# Design review: a minibinder against Ribonuclease VapC

A tryptophan sits in the binding site on Ribonuclease VapC, at the start of a short hydrophobic stretch that continues with valine, isoleucine and proline. The helices around it mix nonpolar side chains with acidic and basic ones.

Target sequence: MDKGGEGEKPKVVVDASVAVKWVIPGEPWEEQAVALKDMVVSGEVEAYAPQLIMYEVASVILKAVLRGILKPSRGAEALRAFKDLGISIQAFDWDCAAEDLAAALETGLTIYDSVYLHLSRRLNCRLVTADGELEEKGRNVAEIVLLGDLKLQR

Starting binder, 65 residues: MKNLTEEEFFDKLSEVHLKPFLKKYGDNPELVKVYKEAAKKYKGTFEALFQPDIEVAKKIKELKK

Predicted structure:
């Protein structure tokens, strides 16, 4: 088989609600989350996220450490392991922040959720999220897919 | 998840990651072998969740050459 269609891979923005399911067991839709991770690692899907995702994942990991589930060194290990996934982390500037404010005002979502909506629009690709409120309030601003509705056909 | 030992945490998490891999590639013994060898090599670490898929992706690319 030749490699026709290279550079036409589907692109998605992922948020922390999806990413945390890769490193915390027992979450709803964890099978769908991992299937998406497999597609990202295999190169079948290009995944993008704002720098904010790193802090959101770190916050979840910090809570697991403070609850005694993970040792502190394991928390750092978890965060470093994300480097191997190949998620393309997108930088921000003050113009991006202004657009995020506009999106938050339009949708009633937080500024933090609006960062994901704006990135999805800027990259012209779908946002995959496990957050139903984000999908509900953001659906008129960006193309959003709930993780549980994501069809991962071979 | 409360009261899990660290070992139990990683065992549960490894099961979560193995299931979708087997669903997609479980009929290919060569890819299953690559996955399981990597998972054993990194057992008990977060790398065990991502590195097996990376090694499988490399193997698939080799086979398509």
């Amino acid at each position: 088989m030749d490699k026709g269609g290279e550079g036409e891979k589907p692109k998605v923005v992922v948020d922390a609600s999806v990413a945390v399911k890769w490193v915390i067991p027992g979450e709803p839709w964890e099978e769908q989350a991992v299937a998406l991770k497999d597609m990202v690692v295999s190169g079948e899907v290009e995944a993008y996220a704002p720098q904010l995702i790193m802090y959101e994942v770190a916050s979840v990991i910090l809570k697991a450490v403070l609850r005694g589930i993970l040792k502190p060194s394991r928390g750092a290990e978890a965060l470093r392991a994300f480097k191997d996934l190949g998620i393309s982390i997108q930088a921000f500037d003050w113009d991006c922040a202004a657009e995020d404010l506009a999106a938050a005002l339009e949708t009633g979502l937080t500024i933090y959720d609006s960062v994901y909506l704006h990135l999805s629009r800027r990259l012209n690709c779908r946002l995959v999220t496990a957050d139903g409120e984000l999908e509900e309030k953001g659906r008129n601003v960006a193309e959003i897919v709930l993780l549980g509705d994501l069809k991962l056909q071979r | 998840m409360k009261n899990l030992t660290e070992e139990e945490f990683f065992d549960k998490l490894s099961e979560v990651h193995l299931k979708p891999f087997l669903k997609k590639y479980g009929d290919n013994p060569e890819l299953v072998k690559v996955y399981k060898e990597a998972a054993k090599k990194y057992k008990g670490t977060f790398e065990a969740l991502f590195q097996p898929d990376i090694e499988v992706a490399k193997k698939i690319k080799e086979l398509k050459k």

That tryptophan is the target's W22. The starting binder approaches with helices 1 and 3: the first runs along target residues W22 to P25 and E30 to K37, while the third lies against target K37 to V41 and R74 to L85. Every structure and effect described here is computed, and none is measured. Each variant is made from the current lead and compared with it, beginning with the starting binder. Mutations always refer to the binder.

## 1. Y25F and K64E

Y25F and K64E together produce essentially no change in predicted binding. Binder Y25 only grazes target E44, and phenylalanine makes no lasting contact there. Position 64, in helix 3, stays clear of the target with either charge. Binder P20 loses its contact with target E31 at no evident cost, and neither mutation is kept.

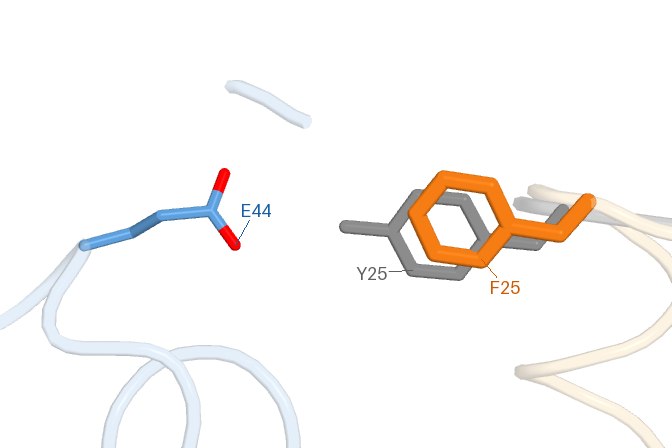
Y25F beside target E44, with the old side chain in gray, the new one in orange and the target in blue. In every panel, a dashed line is a polar contact in that particular model; the text counts only contacts that most of the models share.

## 2. F10V and K19N

F10V with K19N versus the current lead: far weaker in prediction. In the lead, these helix 1 residues rest against the target, F10 on R74 and K19 on E31. The variant cannot be placed reliably, so its contacts are unknown. Valine may be too short to replace a ring lying along arginine, but K19N could share the blame. Both are discarded.

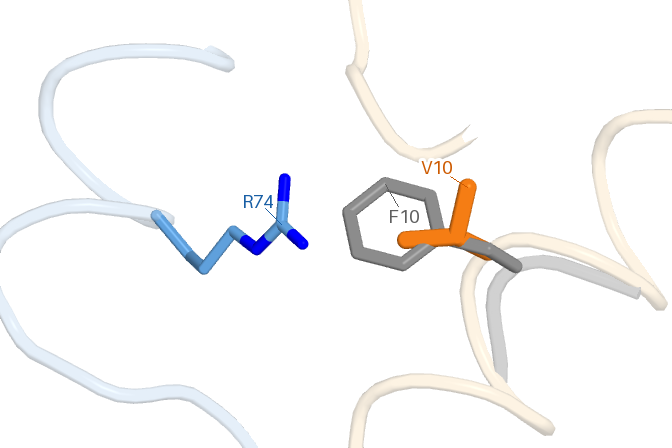
F10V, shown with target R74.

## 3. H17L and L49V

H17L with L49V is expected to leave the complex about as strong as before. Binder H17, in helix 1, touches target W22, V34 and K37, and hydrogen bonds to K37 and the W22 backbone. Leucine retains only the V34 contact. In helix 3, V49 keeps the backbone hydrogen bond to target K37 and adds packing against it, while binder E6 reaches target K71. Either the histidine's bonds contribute little overall or these gains offset them. The lead stays the same.

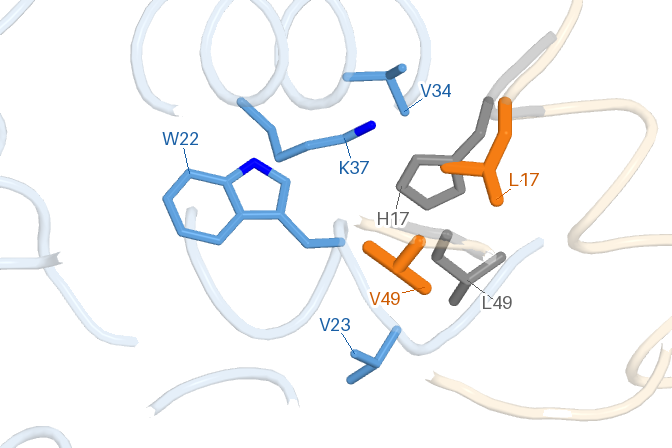
H17L and L49V among target W22, V23, V34 and K37.

## 4. F9Y and F46I

What F9Y and F46I produce is weaker predicted binding. In the lead, F9 of helix 1 covers target I24, P25, I69 and L70, and F46 of helix 3 nestles among target V23, L70, R74, E77 and A78. The variant has no dependable modelled position. An added hydroxyl may suit the first patch poorly, or isoleucine may underfill the second, and the pairing cannot separate the two. Neither is retained.

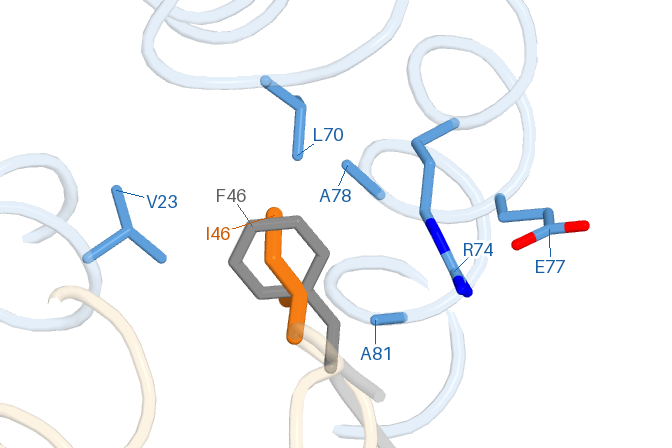
F46I with target V23, L70, R74, E77, A78 and A81.

## 5. H17V and G44V

Set against the current lead, H17V with G44V is predicted to bind far more weakly. Valine cannot form the side-chain hydrogen bonds that binder H17 makes to target W22 and K37. Binder G44, in the loop before helix 3, bonds through its backbone to target R74 in the lead. How the variant sits is uncertain. Since leucine is tolerated at position 17 in variant 3, the likelier causes are a loop that needs glycine's flexibility or valine's poorer fit in helix 1. Both mutations are dropped.

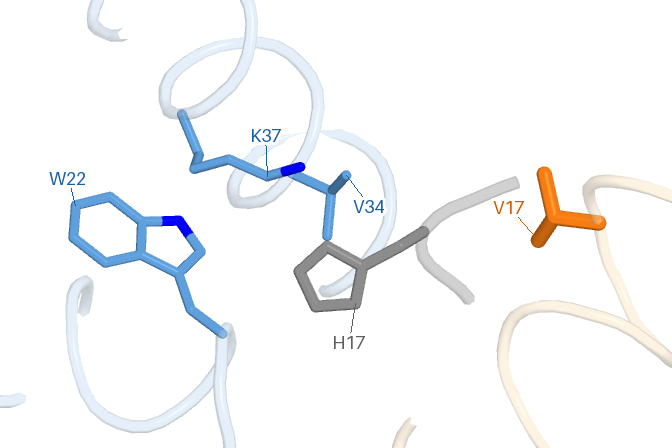
H17V laid onto the earlier design's pose, with target W22, V34 and K37.

## 6. K2E and P20V

K2E with P20V is expected to strengthen the complex greatly. In the binder's opening loop, K2 has no stable partner, whereas E2 forms a salt bridge with target R67. Binder V20 meets the same target residues as the proline: E31, V34 and A35. Binder E6 also gains a hydrogen bond to the backbone of target K71. Replacing proline restores a backbone NH and may steady helix 1, though the credit cannot be divided between the mutations. This variant becomes the current lead.

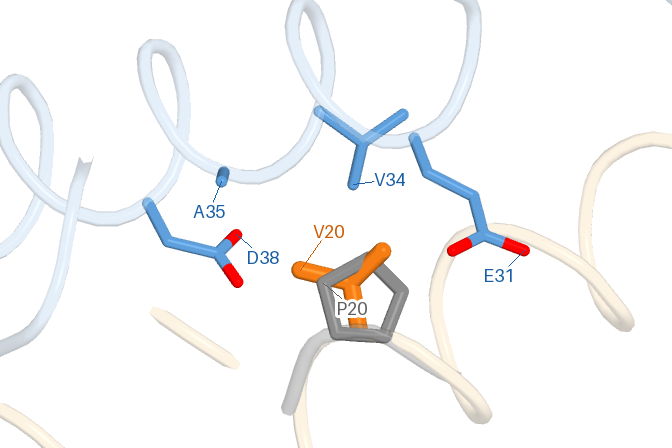
P20V facing target E31, V34, A35 and D38.

## 7. E47P

E47P alone produces tighter predicted binding. Binder E47 places a negative charge close to target E77, and proline packs against that residue instead. Relief of repulsion is a plausible cause, and proline is generally well tolerated near the start of a helix, as here in helix 3. Nearby, binder F50 gains contact with target F82, and farther off binder E6 meets target L70. E47P is carried forward.

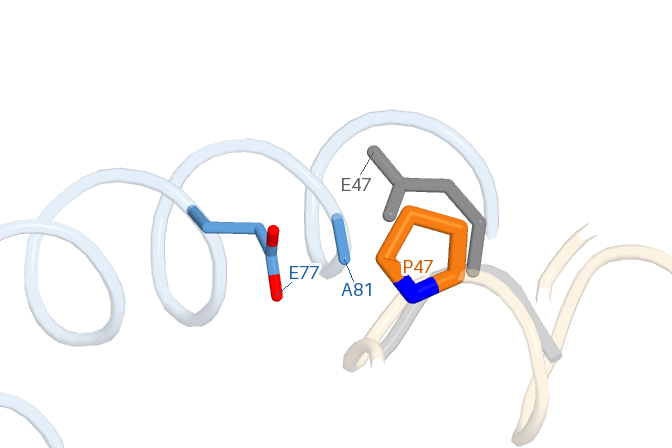
E47P next to target E77 and A81.

## 8. D53T and K59Y

D53T with K59Y versus the current lead: stronger, as modelled. Binder D53, in helix 3, forms a salt bridge with target K37 and touches V41, but also lies near the target's acidic D38. Threonine hydrogen bonds to K37 and rests against D38 without the like charge, while binder A57 picks up contact with V41. Position 59 engages the target as neither lysine nor tyrosine, so D53T is the likelier contributor, although it is not tested alone. Both join the lead.

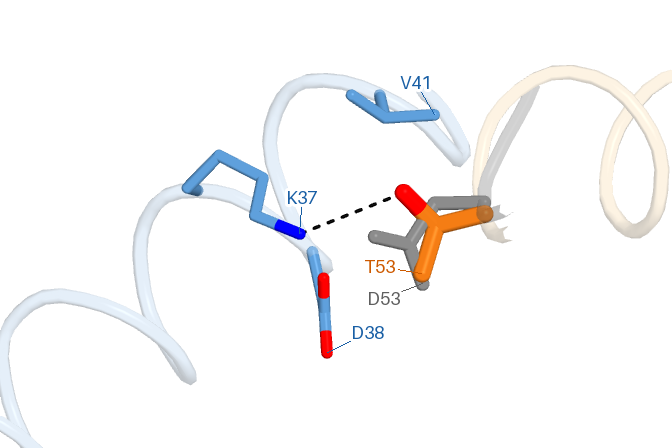
D53T with target K37, D38 and V41.

## 9. F9W and D27K

F9W with D27K is expected to make little difference to the complex. Tryptophan preserves the contacts of binder F9 with target I24, P25, I69 and L70, and adds target A64 and a hydrogen bond to the V23 backbone. Binder loop position 27 stays off the interface. There seems to be room for a larger ring at position 9, but the contacts do not explain why it brings no gain. Neither mutation is adopted.

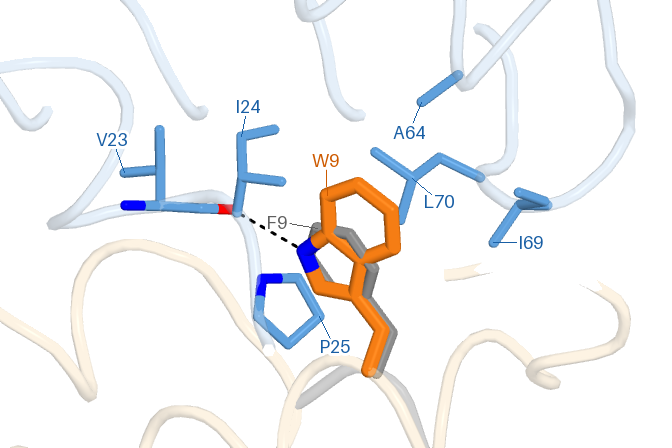
F9W amid target V23, I24, P25, A64, I69 and L70.

## 10. L4I and V20Y

What L4I and V20Y yield is weaker computed binding. Binder loop position 4 brushes target P25 and I69 with either side chain. Y20 keeps target V34 and A35 but trades E31 for D38, and binder V16 and K19 lose their packing on E31 too. The bulky ring may push this part of helix 1 away, a loss that a new contact between binder F46 and target I61 apparently does not repay. The lead is unchanged.

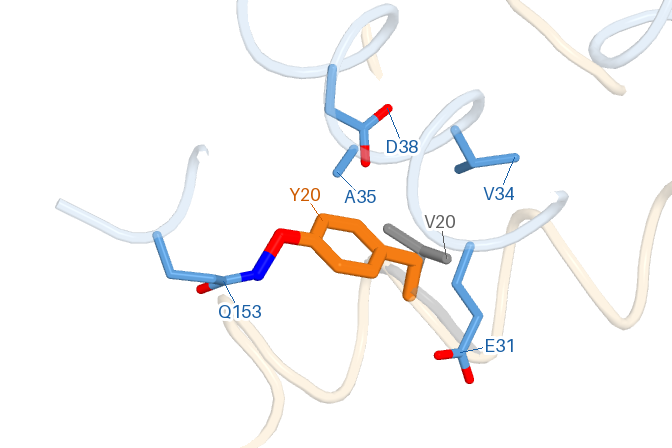
V20Y with target E31, V34, A35 and D38.

## 11. L13I and F50L

Compared with the current lead, L13I with F50L is predicted to be weaker. In helix 1, I13 holds the leucine's contacts with target V23, I24 and P25 and adds W22. In helix 3, L50 keeps target K37, A81 and L85 but gives up W22, V23 and F82. Binder L49 loses its backbone bond to target K37, although binder T53 gains a bond to target D38 and contact with V41. The smaller side chain at position 50 is the more probable cause. Both mutations are set aside.

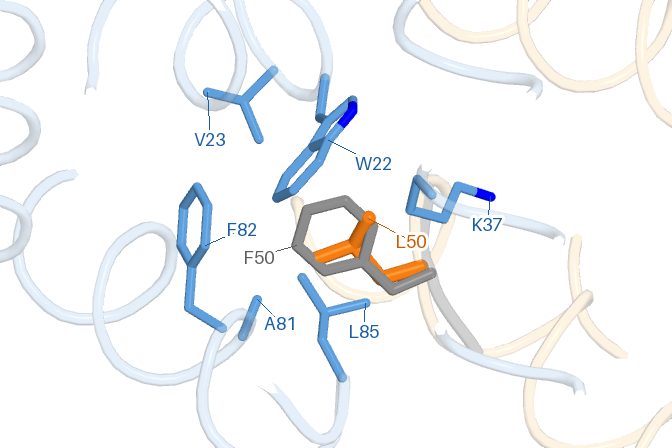
F50L surrounded by target W22, V23, K37, A81, F82 and L85.

## 12. F10L and F46I

F10L with F46I is expected to weaken the complex severely. In the lead, both rings lie against target L70 and R74. L10 makes no persistent contact, and I46 retains only target A78 and its backbone bond to E77. Binder E6 also lets go of target K71, and binder K12 of target P25. The aliphatic replacements seem unable to cover this surface, in keeping with variants 2 and 4. Neither is kept.

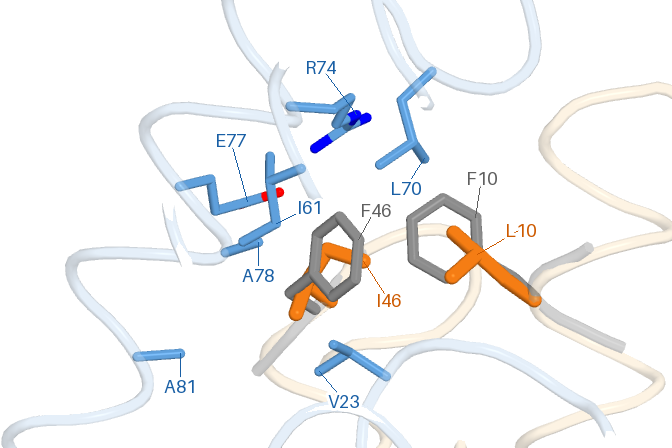
F46I and F10L with target V23, I61, L70, R74, E77, A78 and A81.

## 13. E2D

E2D produces about the same predicted binding. In the current lead, binder E2 merely skims target I69 and no longer shows the salt bridge to target R67 seen in variant 6. Aspartate forms that bridge without clear benefit. This suggests that the charge pair is worth little, and hints that P20V matters more in the earlier gain. E2 stays.

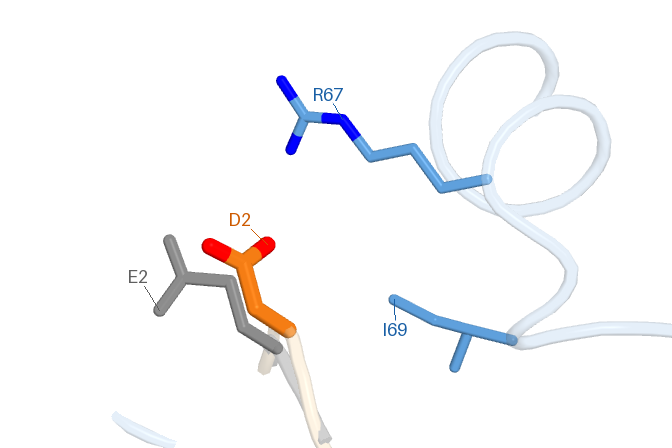
E2D near target R67 and I69.

## 14. K40E and E55K

K40E with E55K versus the current lead: equivalent in prediction. These positions, in helices 2 and 3 respectively, have no regular contact with the target before or after the charge reversals, which probably explains the tolerance. Binder F46 gains contact with target I61 to no apparent effect. The lead stands.

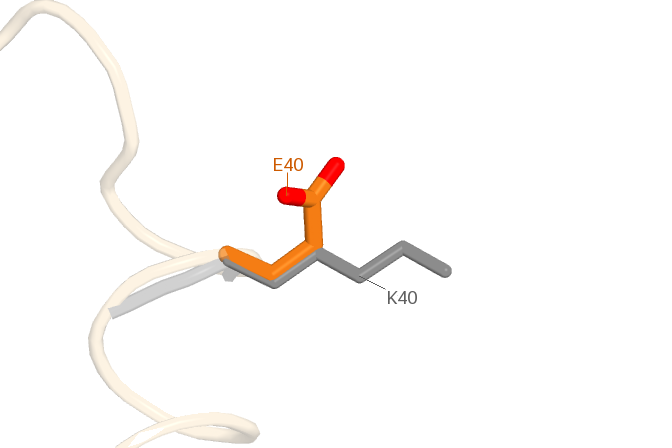
K40E, with no target residue close enough to be drawn.

## 15. F10D and V16R

F10D with V16R is expected to weaken the complex greatly. D10 exchanges the ring's packing on target L70 and R74 for a salt bridge to R74. In helix 1, V16 touches target E30 and E31, whereas R16 forms a salt bridge with E30, touches V34 and bonds to the target's K21 backbone. Binder A57 gains target S42, but binder E6 loses packing on target L70 and R74 and its bond to K71. The new charge pairs seem a poor substitute for aromatic packing, though R16 may carry its own cost. Both are rejected.

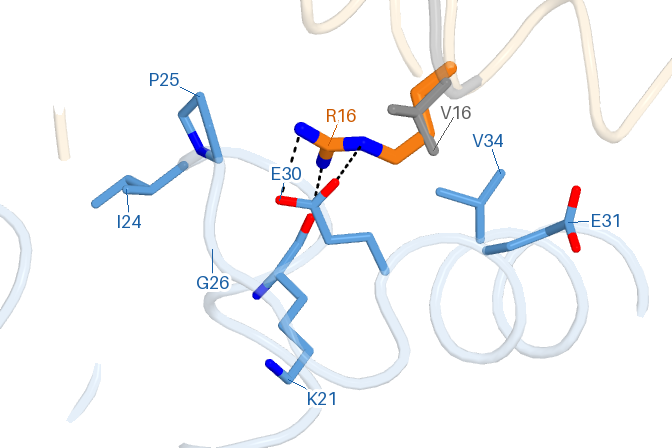
V16R with target K21, E30, E31, V34 and their neighbors.

## 16. V16H and F50M

What V16H and F50M produce is far weaker predicted binding. H16 keeps target E30 but loses E31, as binder K19 also loses its packing there. M50 still reaches target W22, K37, A81 and L85, but not V23 or F82, and binder L49 slips off V23 as well. Leucine at position 50 also misses V23 and F82, suggesting that the ring fills this pocket best, although V16H may deepen the loss. Neither is carried forward.

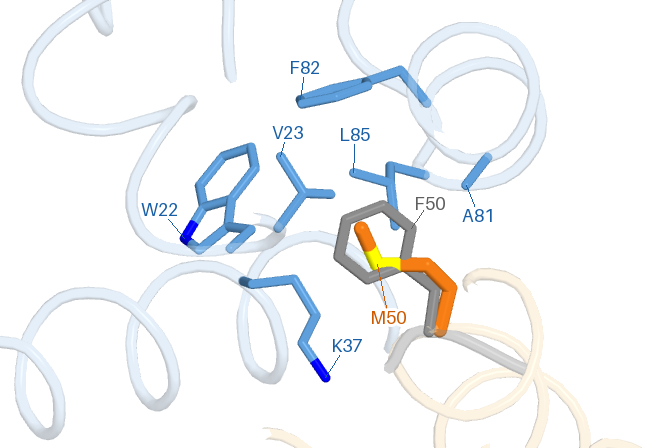
F50M among target W22, V23, K37, A81, F82 and L85.

## The resulting design

The best design overall is variant 8, which carries K2E, P20V, E47P, D53T and K59Y. It is predicted to bind far better than the starting binder, and its interface is modelled with confidence.

Final sequence: MENLTEEEFFDKLSEVHLKVFLKKYGDNPELVKVYKEAAKKYKGTFPALFQPTIEVAKYIKELKK

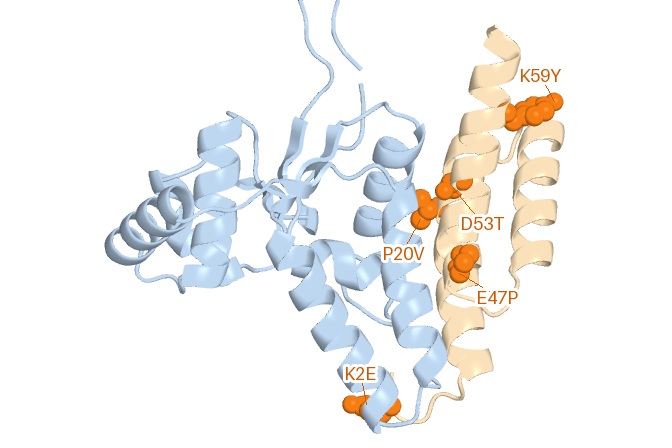
The whole final complex, with the target in pale blue, the binder in pale orange and the side chains that differ from the start as orange spheres.

## What this target asks of a binder

The predictions favor an aromatic core: binder F10 and F46 against target L70 and R74, and binder F50 in the pocket lined by target W22, V23, A81, F82 and L85. Every variant that replaces one of these rings fares worse, although each also carries a second mutation. Binder F9 and L13 add hydrophobic cover over target I24 and P25, and tryptophan is tolerated at position 9.

Around that core, the predictions favor a compact nonpolar residue such as valine at binder position 20, and uncharged residues at 47 and 53, where proline and threonine face target E77 and D38. Binder position 17 accepts leucine, at least alongside L49V, while V16 and G44 are safest left alone. Charge reversals away from the interface offer no predicted gain. The things to avoid are a bulky ring at position 20, acidic side chains at 47 and 53, and any trade of the core phenylalanines for smaller side chains or salt bridges.